# Antibody substitutions against a PepSY-like protein from Alistipes

The target is a putative beta-lactamase-inhibitor-like PepSY-like domain-containing protein from Alistipes.

Target (residues unprefixed): MKRFWIALLGAGLFATAAFAGGDEVPVRMHELPDAAKTLVKKYFHDIEVVSATMEKGVAPSYEVKLADGTKIDFDARGEWTDVERPGGVVPDGLIPQPILKFVAANYPGRHVRGVERDGRNHEITLDNGLELKFNRRFRLVETDH

Starting antibody Fv (heavy chain H: and light chain L:, each numbered sequentially): VH: QVQLQHSGGGLEQPGGSLRISCAASGFDFDEVAFSWVRQAPGKGLQWVSTISANGGNTHYADSVRGRFTVSRDTSKNMVYLQMNSLRVEDTALYYCVKLDYLDHFWGQGTLVTVSS VL: DIQMTQSPATLSVSPGETVTLSCRASQSIYSGLAWYRHKAGQAPMILVSGASTLASGAPARFSGSGYGTEFTLTITSLQSEDFAVYYCLQYFSSPYTFGQGTKVEVK

Structure prediction before any mutation:
């Protein structure tokens, strides 16, 4: 089921459920899964955390916002699913090396401002807004503007 | 072993044209971007142009935009710089640079001299 | 355009010394910085990329550090081939720009 469909027709087609965008609750950093705390400490320890929230559901998810505008989403196990840095660069350690090589070779002078992963697939957002989707073998399968 | 072999340098008059070339071997040519970098006599290094691995993205320094064209030929493993409307200030040693993500490799350069 | 400023302009040292070269960017380039050694009559040689990653084939006596706007290259136990001009390059954003160079010369 497409998230875009829910956003456009969610009130009509899928809105019979009591889903509300206010199902997020604040949490303290120590209440995050260990993997999420480890990631923030490893890559972002010098940047103040301005909020951490848990989204309720069948399996909870988490979001951390940093003072520099960085936003990191985590699944229920605390594995990151989305890292966005709208005025910055996603740390190279969060991006598979084949994808970094691809971007350096095919988009020299561009940098990654966002990365999303779903299982073994990755979606990269470059600083110019170009979106690159990679399959589990790190091959480019889609380019969106 | 990575090799970048230059050719095509020489003497030209202002307003003339010249094409310089870089023959690449020892790596997967289609997987890397290339840059041209030049050094005028007694000066530092100056970036000139970059071409992406698939050839679809090209970039130029302002001083050469509209006059120089970078290109590549996968069948020959060649990178080219076509230099038109040459000026005296284009006189330099021109380097071809392989841009791998973590490894950059430079050729020995080819001299372009522009004088009347 | 991102300006890269190297310091010092010239460094007079003896073989075997440890030296540190500096490079400053006019705005954040994160880790998009490379260091090169350029000996007269030879092609430039990459030493460090990504601010701190030692290039394949670069001698282990070289190390880089920095993030954002301030970067350093350290050469431990300076060898005879290390008397050369050193350049930093930002390749974070087009147009790519070099620092003006630091000449390391024998004392």
């Amino acid at each position: 089921m497409k998230r875009f469909w829910i956003a456009l027709l969610g009130a009509g087609l899928f809105a019979t459920a009591a889903f509300a965008g206010g199902d997020e609750v604040p949490v303290r950093m120590h209440e995050l899964p260990d993997a999420a705390k480890t990631l923030v400490k490893k890559y972002f320890h010098d940047i103040e955390v301005v909020s951490a929230t848990m989204e309720k559901g069948v399996a909870p998810s988490y979001e951390v916002k940093l003072a520099d505008g960085t936003k990191i989403d985590f699944d229920a196990r605390g594995e990151w699913t989305d890292v966005e840095r709208p005025g910055g660069v996603v740390p190279d350690g969060l991006i598979p090396q084949p994808i970094l090589k691809f971007v350096a070779a095919n988009y020299p002078g561009r940098h990654v401002r966002g990365v999303e992963r779903d299982g073994r697939n990755h979606e990269i957002t470059l600083d110019n807004g170009l979106e690159l989707k990679f399959n589990r073998r790190f091959r480019l399968v889609e380019t969106d503007h | 072993q990575v090799q970048l072999q230059h050719s095509g340098g020489g003497l030209e008059q202002p307003g003339g044209s010249l094409r310089i070339s870089c023959a690449a071997s020892g790596f997967d040519f289609d997987e890397v971007a290339f840059s041209w970098v030049r050094q005028a006599p007694g000066k530092g290094l100056q970036w000139v142009s970059t071409i992406s691995a698939n050839g679809g993205n090209t970039h130029y320094a302002d001083s050469v935009r509209g006059r120089f064209t970078v290109s590549r030929d996968t069948s020959k493993n060649m990178v080219y710089l076509q230099m038109n409307s040459l000026r005296v200030e284009d006189t330099a040693l021109y380097y071809c640079v392989k841009l791998d993500y973590l490894d950059h490799f430079w050729g020995q350069g080819t001299l372009v001299t522009v004088s009347s | 355009d991102i300006q890269m400023t190297q310091s010092p302009a010239t460094l007079s040292v003896s073989p075997g010394e440890t030296v540190t070269l500096s490079c400053r960017a006019s705005q954040s380039i994160y880790s998009g910085l490379a260091w090169y050694r350029h000996k007269a009559g030879q092609a430039p040689m990459i030493l460090v990329s990504g601010a701190s990653t030692l290039a394949s084939g670069a001698p282990a006596r070289f190390s880089g550090s920095g993030y954002g706007t301030e970067f350093t290259l350290t050469i431990t136990s300076l060898q005879s081939e290390d008397f050369a001009v050193y350049y930093c390059l930002q390749y974070f954003s087009s147009p790519y720009t070099f620092g003006q160079g630091t000449k390391v010369e024998v004392k």

All structures and substitution effects here are inferred from computational predictions rather than measured.

## Variant 1

Q: H:Ala53, in CDR-H2, packs against Ala105 and shares a backbone hydrogen bond with it. How does changing H:alanine 53 to serine compare with the template, the best design so far?

A: The substitution is computed to be strongly unfavorable, and no reliable binding pose emerges. The added hydroxyl may suit this close, nonpolar contact poorly.

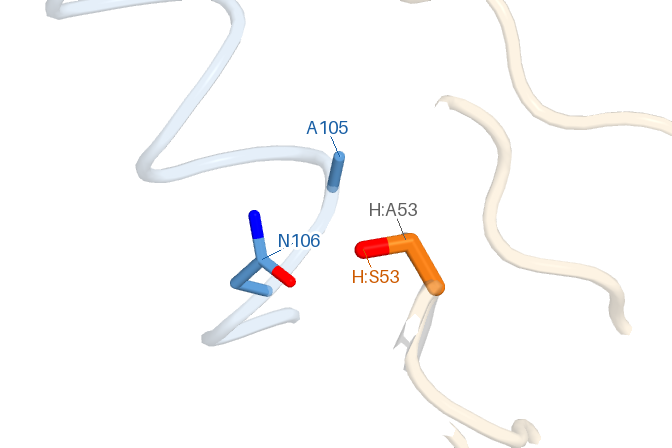
H:alanine 53 to serine near Ala105 and Asn106, overlaid on the template's pose, with the old side chain gray, the new one orange and target residues blue. Each close-up shows one of several predicted models, with close polar atoms joined by dashes; only those that persist from model to model count as bonds in the text.

## Variant 2

Q: Neighboring H:Ser52 rests against Asn106 and Pro108. What follows from changing H:serine 52 to alanine?

A: This is computed to be favorable and becomes the template. Alanine keeps both contacts, so the gain may come from removing a hydroxyl beside the nonpolar proline ring.

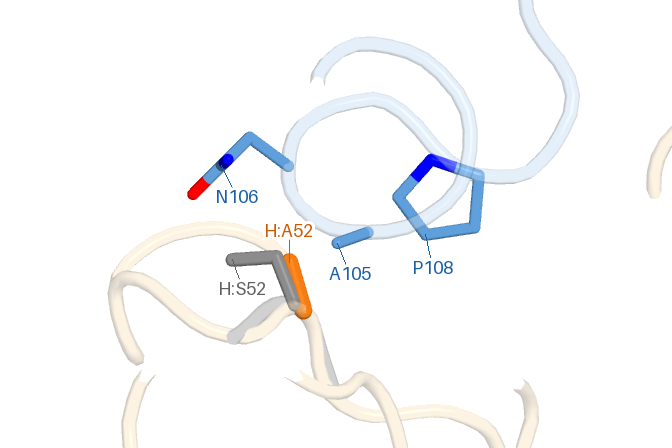
H:serine 52 to alanine, with Ala105, Asn106 and Pro108.

## Variant 3

Q: This variant changes H:alanine 52 to proline, H:tyrosine 101 to tryptophan, L:phenylalanine 92 to arginine and L:tyrosine 96 to leucine. H:Ala52 touches Asn106 and Pro108, while H:Tyr101 in CDR-H3 hydrogen-bonds to Asp92 and contacts Leu100 and Lys101. In CDR-L3, L:Phe92 meets Val89 and His111, and L:Tyr96 hydrogen-bonds to the Gly109 backbone. What happens?

A: The set is computed to be highly unfavorable, with no dependable pose. Both tyrosine hydroxyls vanish and a charge arrives beside Val89, but their separate effects are unknown.

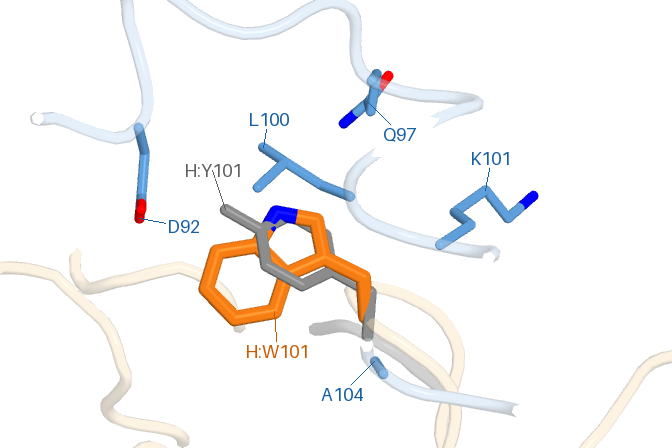
H:tyrosine 101 to tryptophan, with Asp92, Leu100, Lys101 and Ala104.

## Variant 4

Q: H:Ala33 in CDR-H1 and H:Ala53 both lie against Ala105. What comes of changing H:alanine 33 to tyrosine and H:alanine 53 to isoleucine?

A: Together they are computed to be strongly unfavorable, leaving the placement uncertain. Either larger side chain could crowd the helix carrying Ala105.

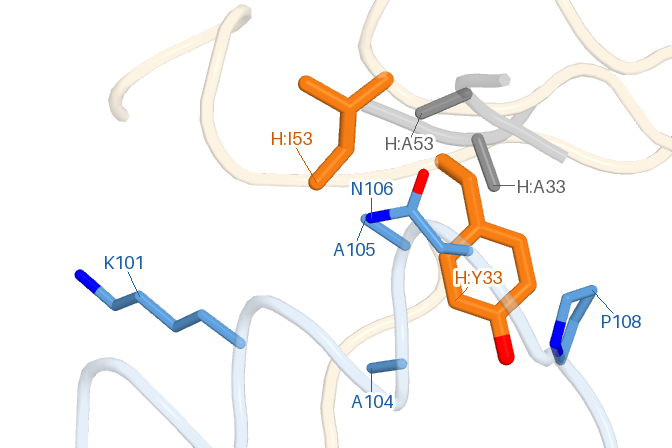
H:alanine 33 to tyrosine and H:alanine 53 to isoleucine, with Ala104, Ala105 and Asn106.

## Variant 5

Q: The H:Asn54 backbone hydrogen-bonds to Asn106, and L:Phe92 contacts Val89 and His111. How do H:asparagine 54 to isoleucine and L:phenylalanine 92 to aspartate fare?

A: The pair is computed to be very unfavorable, and its pose is unresolved. Aspartate offers Val89 little nonpolar surface, and isoleucine might distort the CDR-H2 turn.

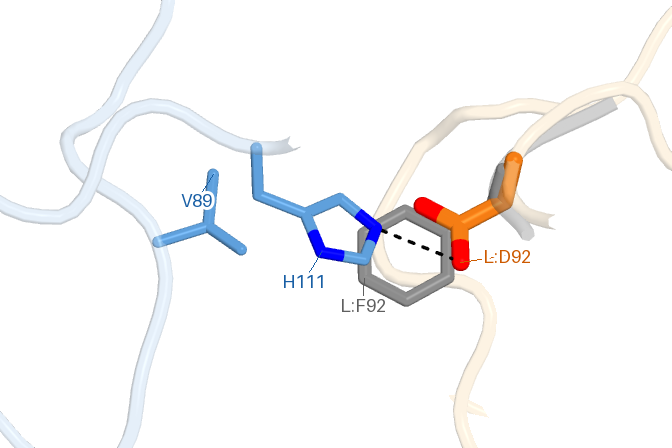
L:phenylalanine 92 to aspartate, with Val89 and His111.

## Variant 6

Q: L:Tyr30 in CDR-L1 hydrogen-bonds to the Gly87 backbone and touches Gly88 and Val89, which L:Phe92 also contacts. What about L:tyrosine 30 to lysine with L:phenylalanine 92 to leucine?

A: A strongly unfavorable effect is computed, without a trustworthy pose. Removing both rings while adding a charge may leave Val89 poorly covered.

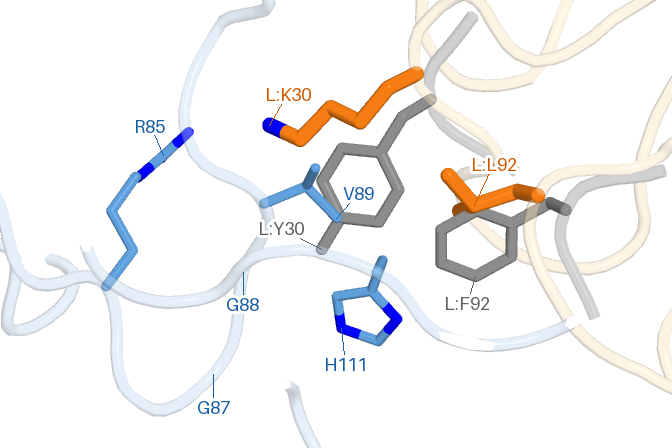
L:tyrosine 30 to lysine and L:phenylalanine 92 to leucine, with Gly87, Gly88, Val89 and His111.

## Variant 7

Q: H:Tyr101 hydrogen-bonds to Asp92, and L:Tyr96 to the Gly109 backbone. What results from H:tyrosine 101 to proline and L:tyrosine 96 to tryptophan?

A: The result is computed to be highly unfavorable, and the complex cannot be placed reliably. Proline cannot replace the bond to Asp92, and tryptophan may be too bulky beside Gly109.

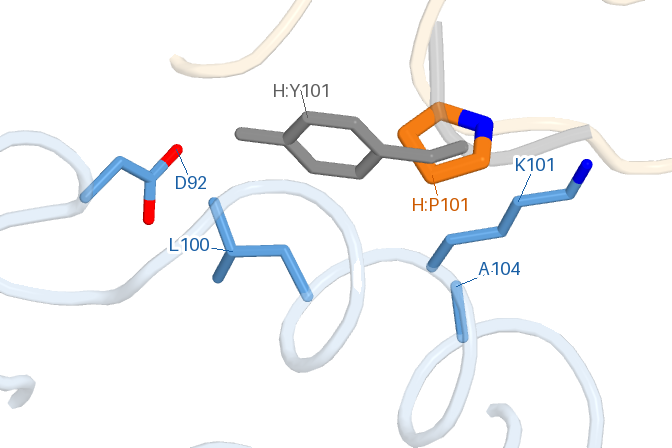
H:tyrosine 101 to proline, with Asp92, Leu100, Lys101 and Ala104.

## Variant 8

Q: H:Ala53 meets Ala105, H:His59 grazes Pro108, L:Tyr30 lies along Gly87 to Val89, and L:Tyr96 bonds to Gly109. What is the effect of H:alanine 53 to asparagine, H:histidine 59 to tyrosine, L:tyrosine 30 to asparagine and L:tyrosine 96 to isoleucine?

A: This combination is computed to be very unfavorable and yields no clear pose. A polar group at H:53 could be enough, as variant 1 suggests, though the others may contribute.

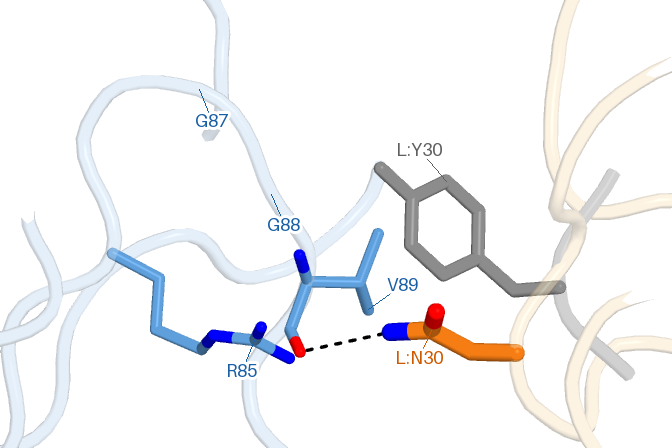
L:tyrosine 30 to asparagine, with Gly87, Gly88 and Val89.

## Variant 9

Q: L:Tyr30 bonds to Gly87 and rests on Gly88 and Val89. What does L:tyrosine 30 to isoleucine do alone?

A: It is computed to be unfavorable. Isoleucine keeps only the Val89 contact. Losing the glycine contacts may matter in this template, or the branched side chain may fit awkwardly.

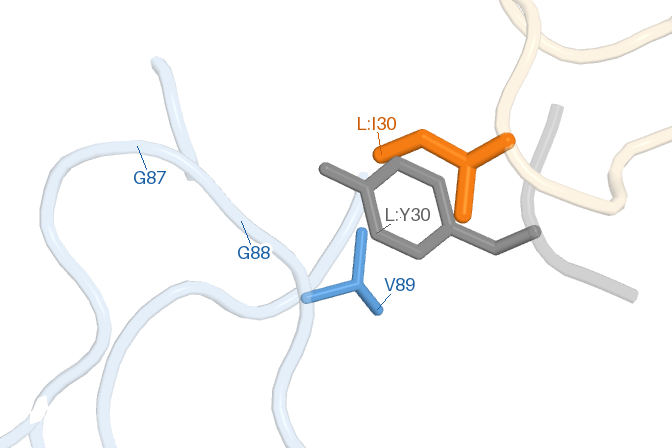
L:tyrosine 30 to isoleucine, with Gly87, Gly88 and Val89.

## Variant 10

Q: H:Asp28 has no stable target contact, and L:Ser94 only brushes Gly109. How do H:aspartate 28 to threonine and L:serine 94 to phenylalanine compare?

A: The pair is computed to be strongly favorable and is carried forward. L:Phe94 packs against Pro108 and Gly109, while H:Thr28 still makes no lasting contact. The L:Phe92 backbone gains a hydrogen bond to His111, and L:Tyr96 loses its bond to Gly109. An aromatic ring against proline is a plausible explanation, although neither substitution is tested alone.

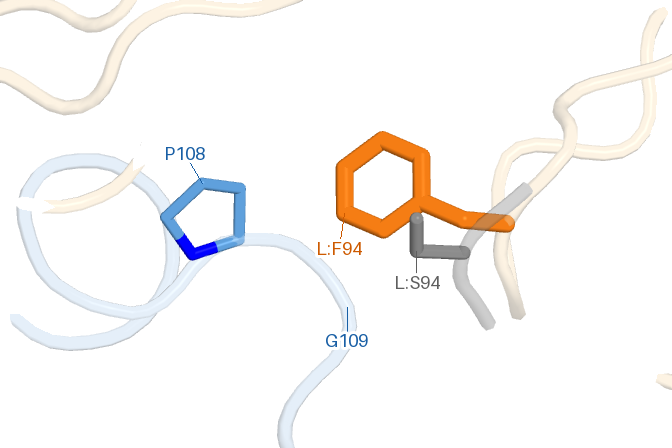
L:serine 94 to phenylalanine, with Pro108 and Gly109.

## Variant 11

Q: L:Tyr30 now contacts just Gly88 and Val89, while H:Leu99, L:Ile29 and L:Ser93 have no consistent target contact. What follows from H:leucine 99 to methionine, L:isoleucine 29 to valine, L:tyrosine 30 to alanine and L:serine 93 to glutamine?

A: Computed to be favorable, all four enter the template. L:Ala30 keeps the Val89 contact, L:Gln93 grazes Gly109, and L:Tyr96 regains its hydrogen bond. H:Met99 and L:Val29 remain without stable contacts. The restored bond may help, but the cause is not isolated. Tyrosine at L:30 is evidently dispensable here, so lost contacts may not fully explain variant 9.

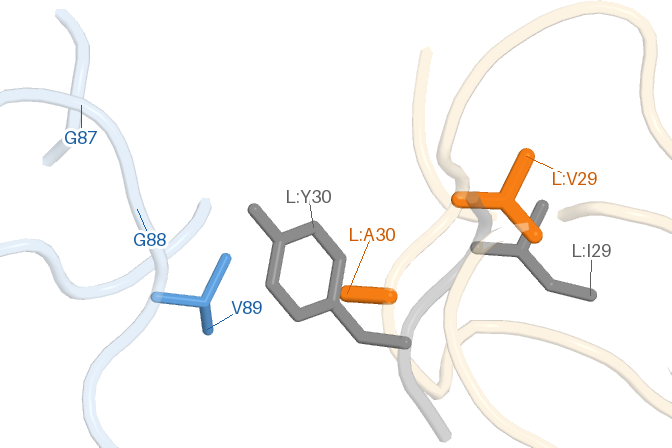
L:tyrosine 30 to alanine and L:isoleucine 29 to valine, with Gly87, Gly88 and Val89.

## Variant 12

Q: H:Val32 brushes Ala105, H:Ala52 meets Asn106 and Pro108, the H:Asn54 backbone bonds to Asn106, and L:Gln93 grazes Gly109. What comes of H:valine 32 to isoleucine, H:alanine 52 to arginine, H:asparagine 54 to alanine and L:glutamine 93 to tyrosine?

A: The group is computed to be strongly unfavorable, with no credible pose. One possibility is that long, charged arginine cannot fit where alanine sits.

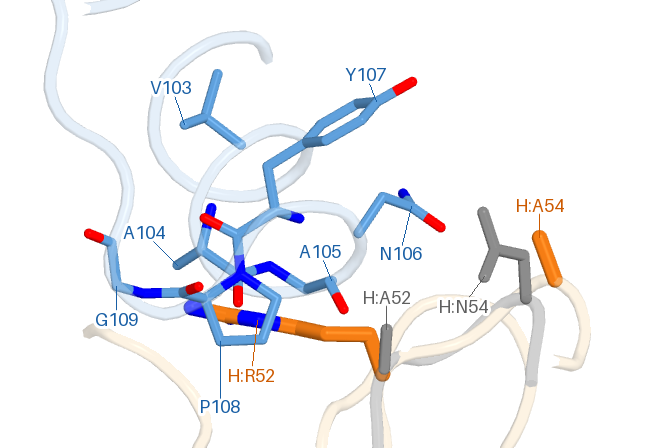
H:alanine 52 to arginine and H:asparagine 54 to alanine near Asn106 and Pro108, overlaid on the template's pose.

## Variant 13

Q: H:Ala33 touches Ala105, H:Ala52 touches Asn106 and Pro108, L:Ala30 meets Val89, and L:Phe94 covers Pro108 and Gly109. What about H:alanine 33 to valine, H:alanine 52 to glycine, L:alanine 30 to tyrosine and L:phenylalanine 94 to proline?

A: The computed effect is highly unfavorable, and the pose is uncertain. Pro108 may lose packing from two sides, while valine may crowd Ala105. Earlier templates carry L:Tyr30, making it a less likely cause.

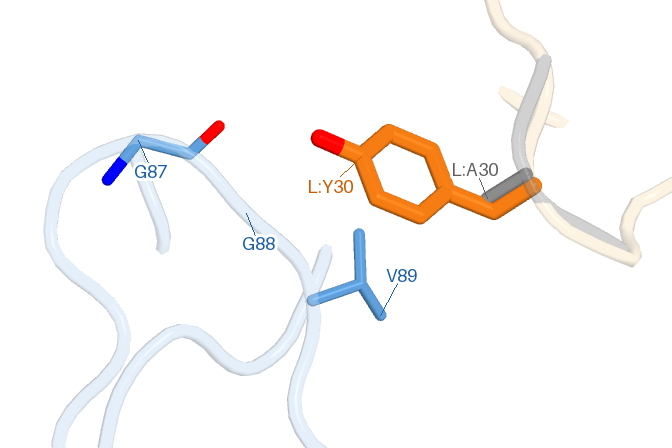
L:alanine 30 to tyrosine near Gly87, Gly88 and Val89, overlaid on the template's pose.

## Variant 14

Q: H:Thr50 packs against Pro108, and H:Asn57 hydrogen-bonds to the Asn106 backbone. How do H:threonine 50 to lysine and H:asparagine 57 to glycine fare?

A: They are computed to be very unfavorable, and no firm pose appears. Lysine might bury a charge beside Pro108, and glycine has no side chain to make the hydrogen bond.

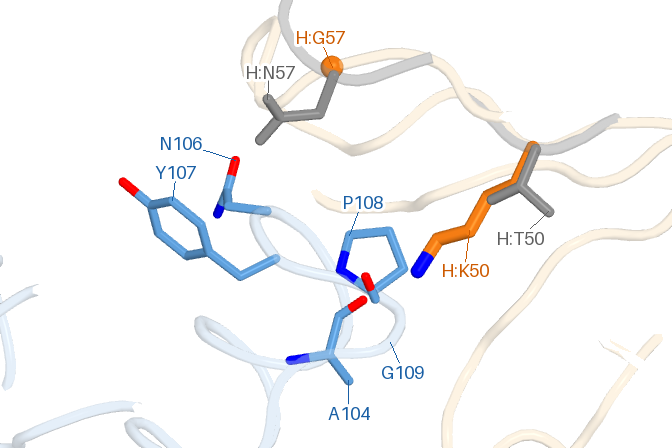
H:threonine 50 to lysine and H:asparagine 57 to glycine near Asn106 and Pro108, overlaid on the template's pose.

## Variant 15

Q: H:Asn54 bonds to Asn106 through its backbone, while H:Tyr101 bonds to Asp92 and contacts Leu100, Lys101 and Ala104. What results from H:asparagine 54 to arginine and H:tyrosine 101 to lysine?

A: This pairing is computed to be strongly unfavorable and lacks a reliable pose. Lysine could in principle pair with Asp92, but it lacks the ring and may repel the target's Lys101. Arginine's share is unknown.

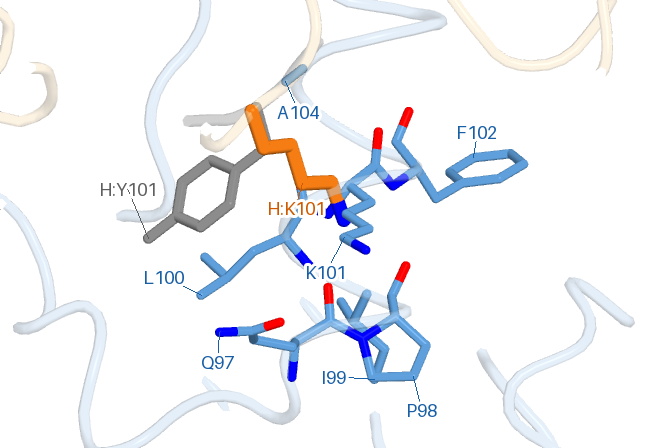
H:tyrosine 101 to lysine near Leu100, Lys101 and Ala104, overlaid on the template's pose.

## Variant 16

Q: H:Glu31 lightly touches Ala105, and H:Tyr101 spans Asp92 and the nearby helix. What do H:glutamate 31 to aspartate and H:tyrosine 101 to proline do?

A: A highly unfavorable change is computed, with the placement unresolved. The first substitution is conservative, so losing the tyrosine seems the likelier cause.

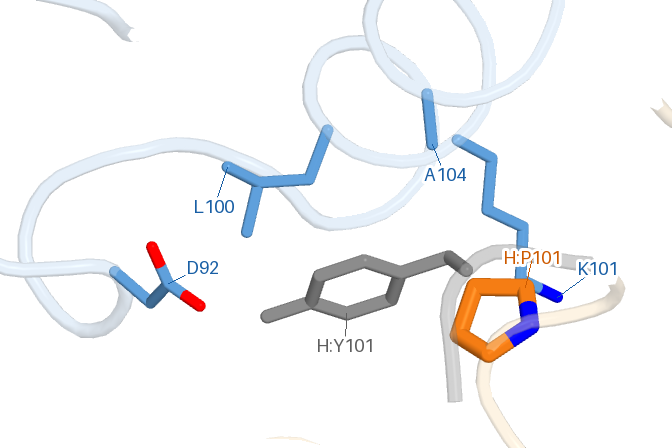
H:tyrosine 101 to proline near Asp92, Leu100, Lys101 and Ala104, overlaid on the template's pose.

## Variant 17

Q: H:Ala52 contacts Asn106 and Pro108, H:Ala53 meets Ala105, H:Tyr101 bonds to Asp92, and L:Gln93 brushes Gly109. What follows from H:alanine 52 to serine, H:alanine 53 to glycine, H:tyrosine 101 to proline and L:glutamine 93 to asparagine?

A: The variant is computed to be strongly unfavorable, with no dependable pose. It reverses the gain of variant 2 and removes both the methyl against Ala105 and the tyrosine ring, any of which could contribute.

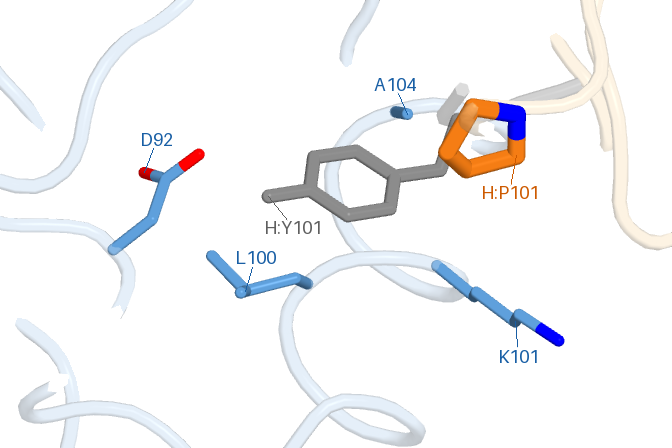
H:tyrosine 101 to proline, overlaid on the template's pose beside Asp92, Leu100, Lys101 and Ala104.

## What this target wants from a binder

Variant 11 is the best overall, computed to be far more favorable than the start and modelled with a confident interface. It carries H:Thr28, H:Ala52, H:Met99, L:Val29, L:Ala30, L:Gln93 and L:Phe94.

Final sequence: VH: QVQLQHSGGGLEQPGGSLRISCAASGFTFDEVAFSWVRQAPGKGLQWVSTIAANGGNTHYADSVRGRFTVSRDTSKNMVYLQMNSLRVEDTALYYCVKMDYLDHFWGQGTLVTVSS VL: DIQMTQSPATLSVSPGETVTLSCRASQSVASGLAWYRHKAGQAPMILVSGASTLASGAPARFSGSGYGTEFTLTITSLQSEDFAVYYCLQYFQFPYTFGQGTKVEVK

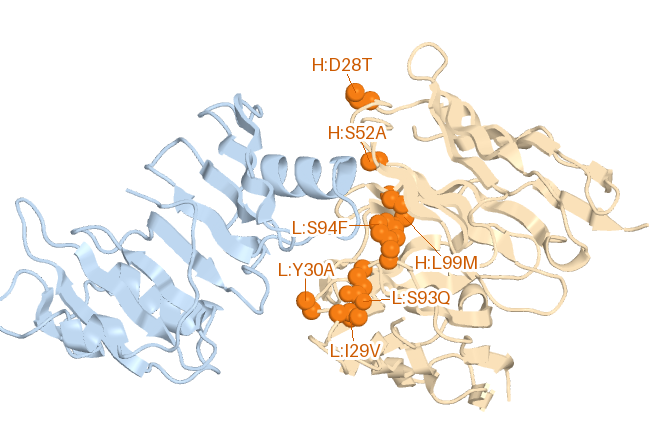
The whole final complex, with the target pale blue, the binder pale orange and side chains that differ from the start as orange spheres.

The predictions favor small side chains against Ala105, Asn106 and Pro108: alanine at H:33, H:52 and H:53, with threonine at H:50. Single substitutions support alanine over serine at both H:52 and H:53. H:Asn57 and the backbones of H:Ala53 and H:Asn54 supply hydrogen bonds to this stretch.

Around it, the predictions favor aromatic rings: H:Tyr101 between Asp92 and the helix, L:Phe92 against Val89 and His111, L:Phe94 over Pro108 and Gly109, and L:Tyr96 bonded to the Gly109 backbone. Beside Val89, L:30 can be tyrosine or, with the accompanying substitutions, alanine.

They disfavor bulk or charge at the small positions and replacement of those four rings. Most of that evidence comes from combined substitutions, so it supports the overall pattern more firmly than any rule for one position.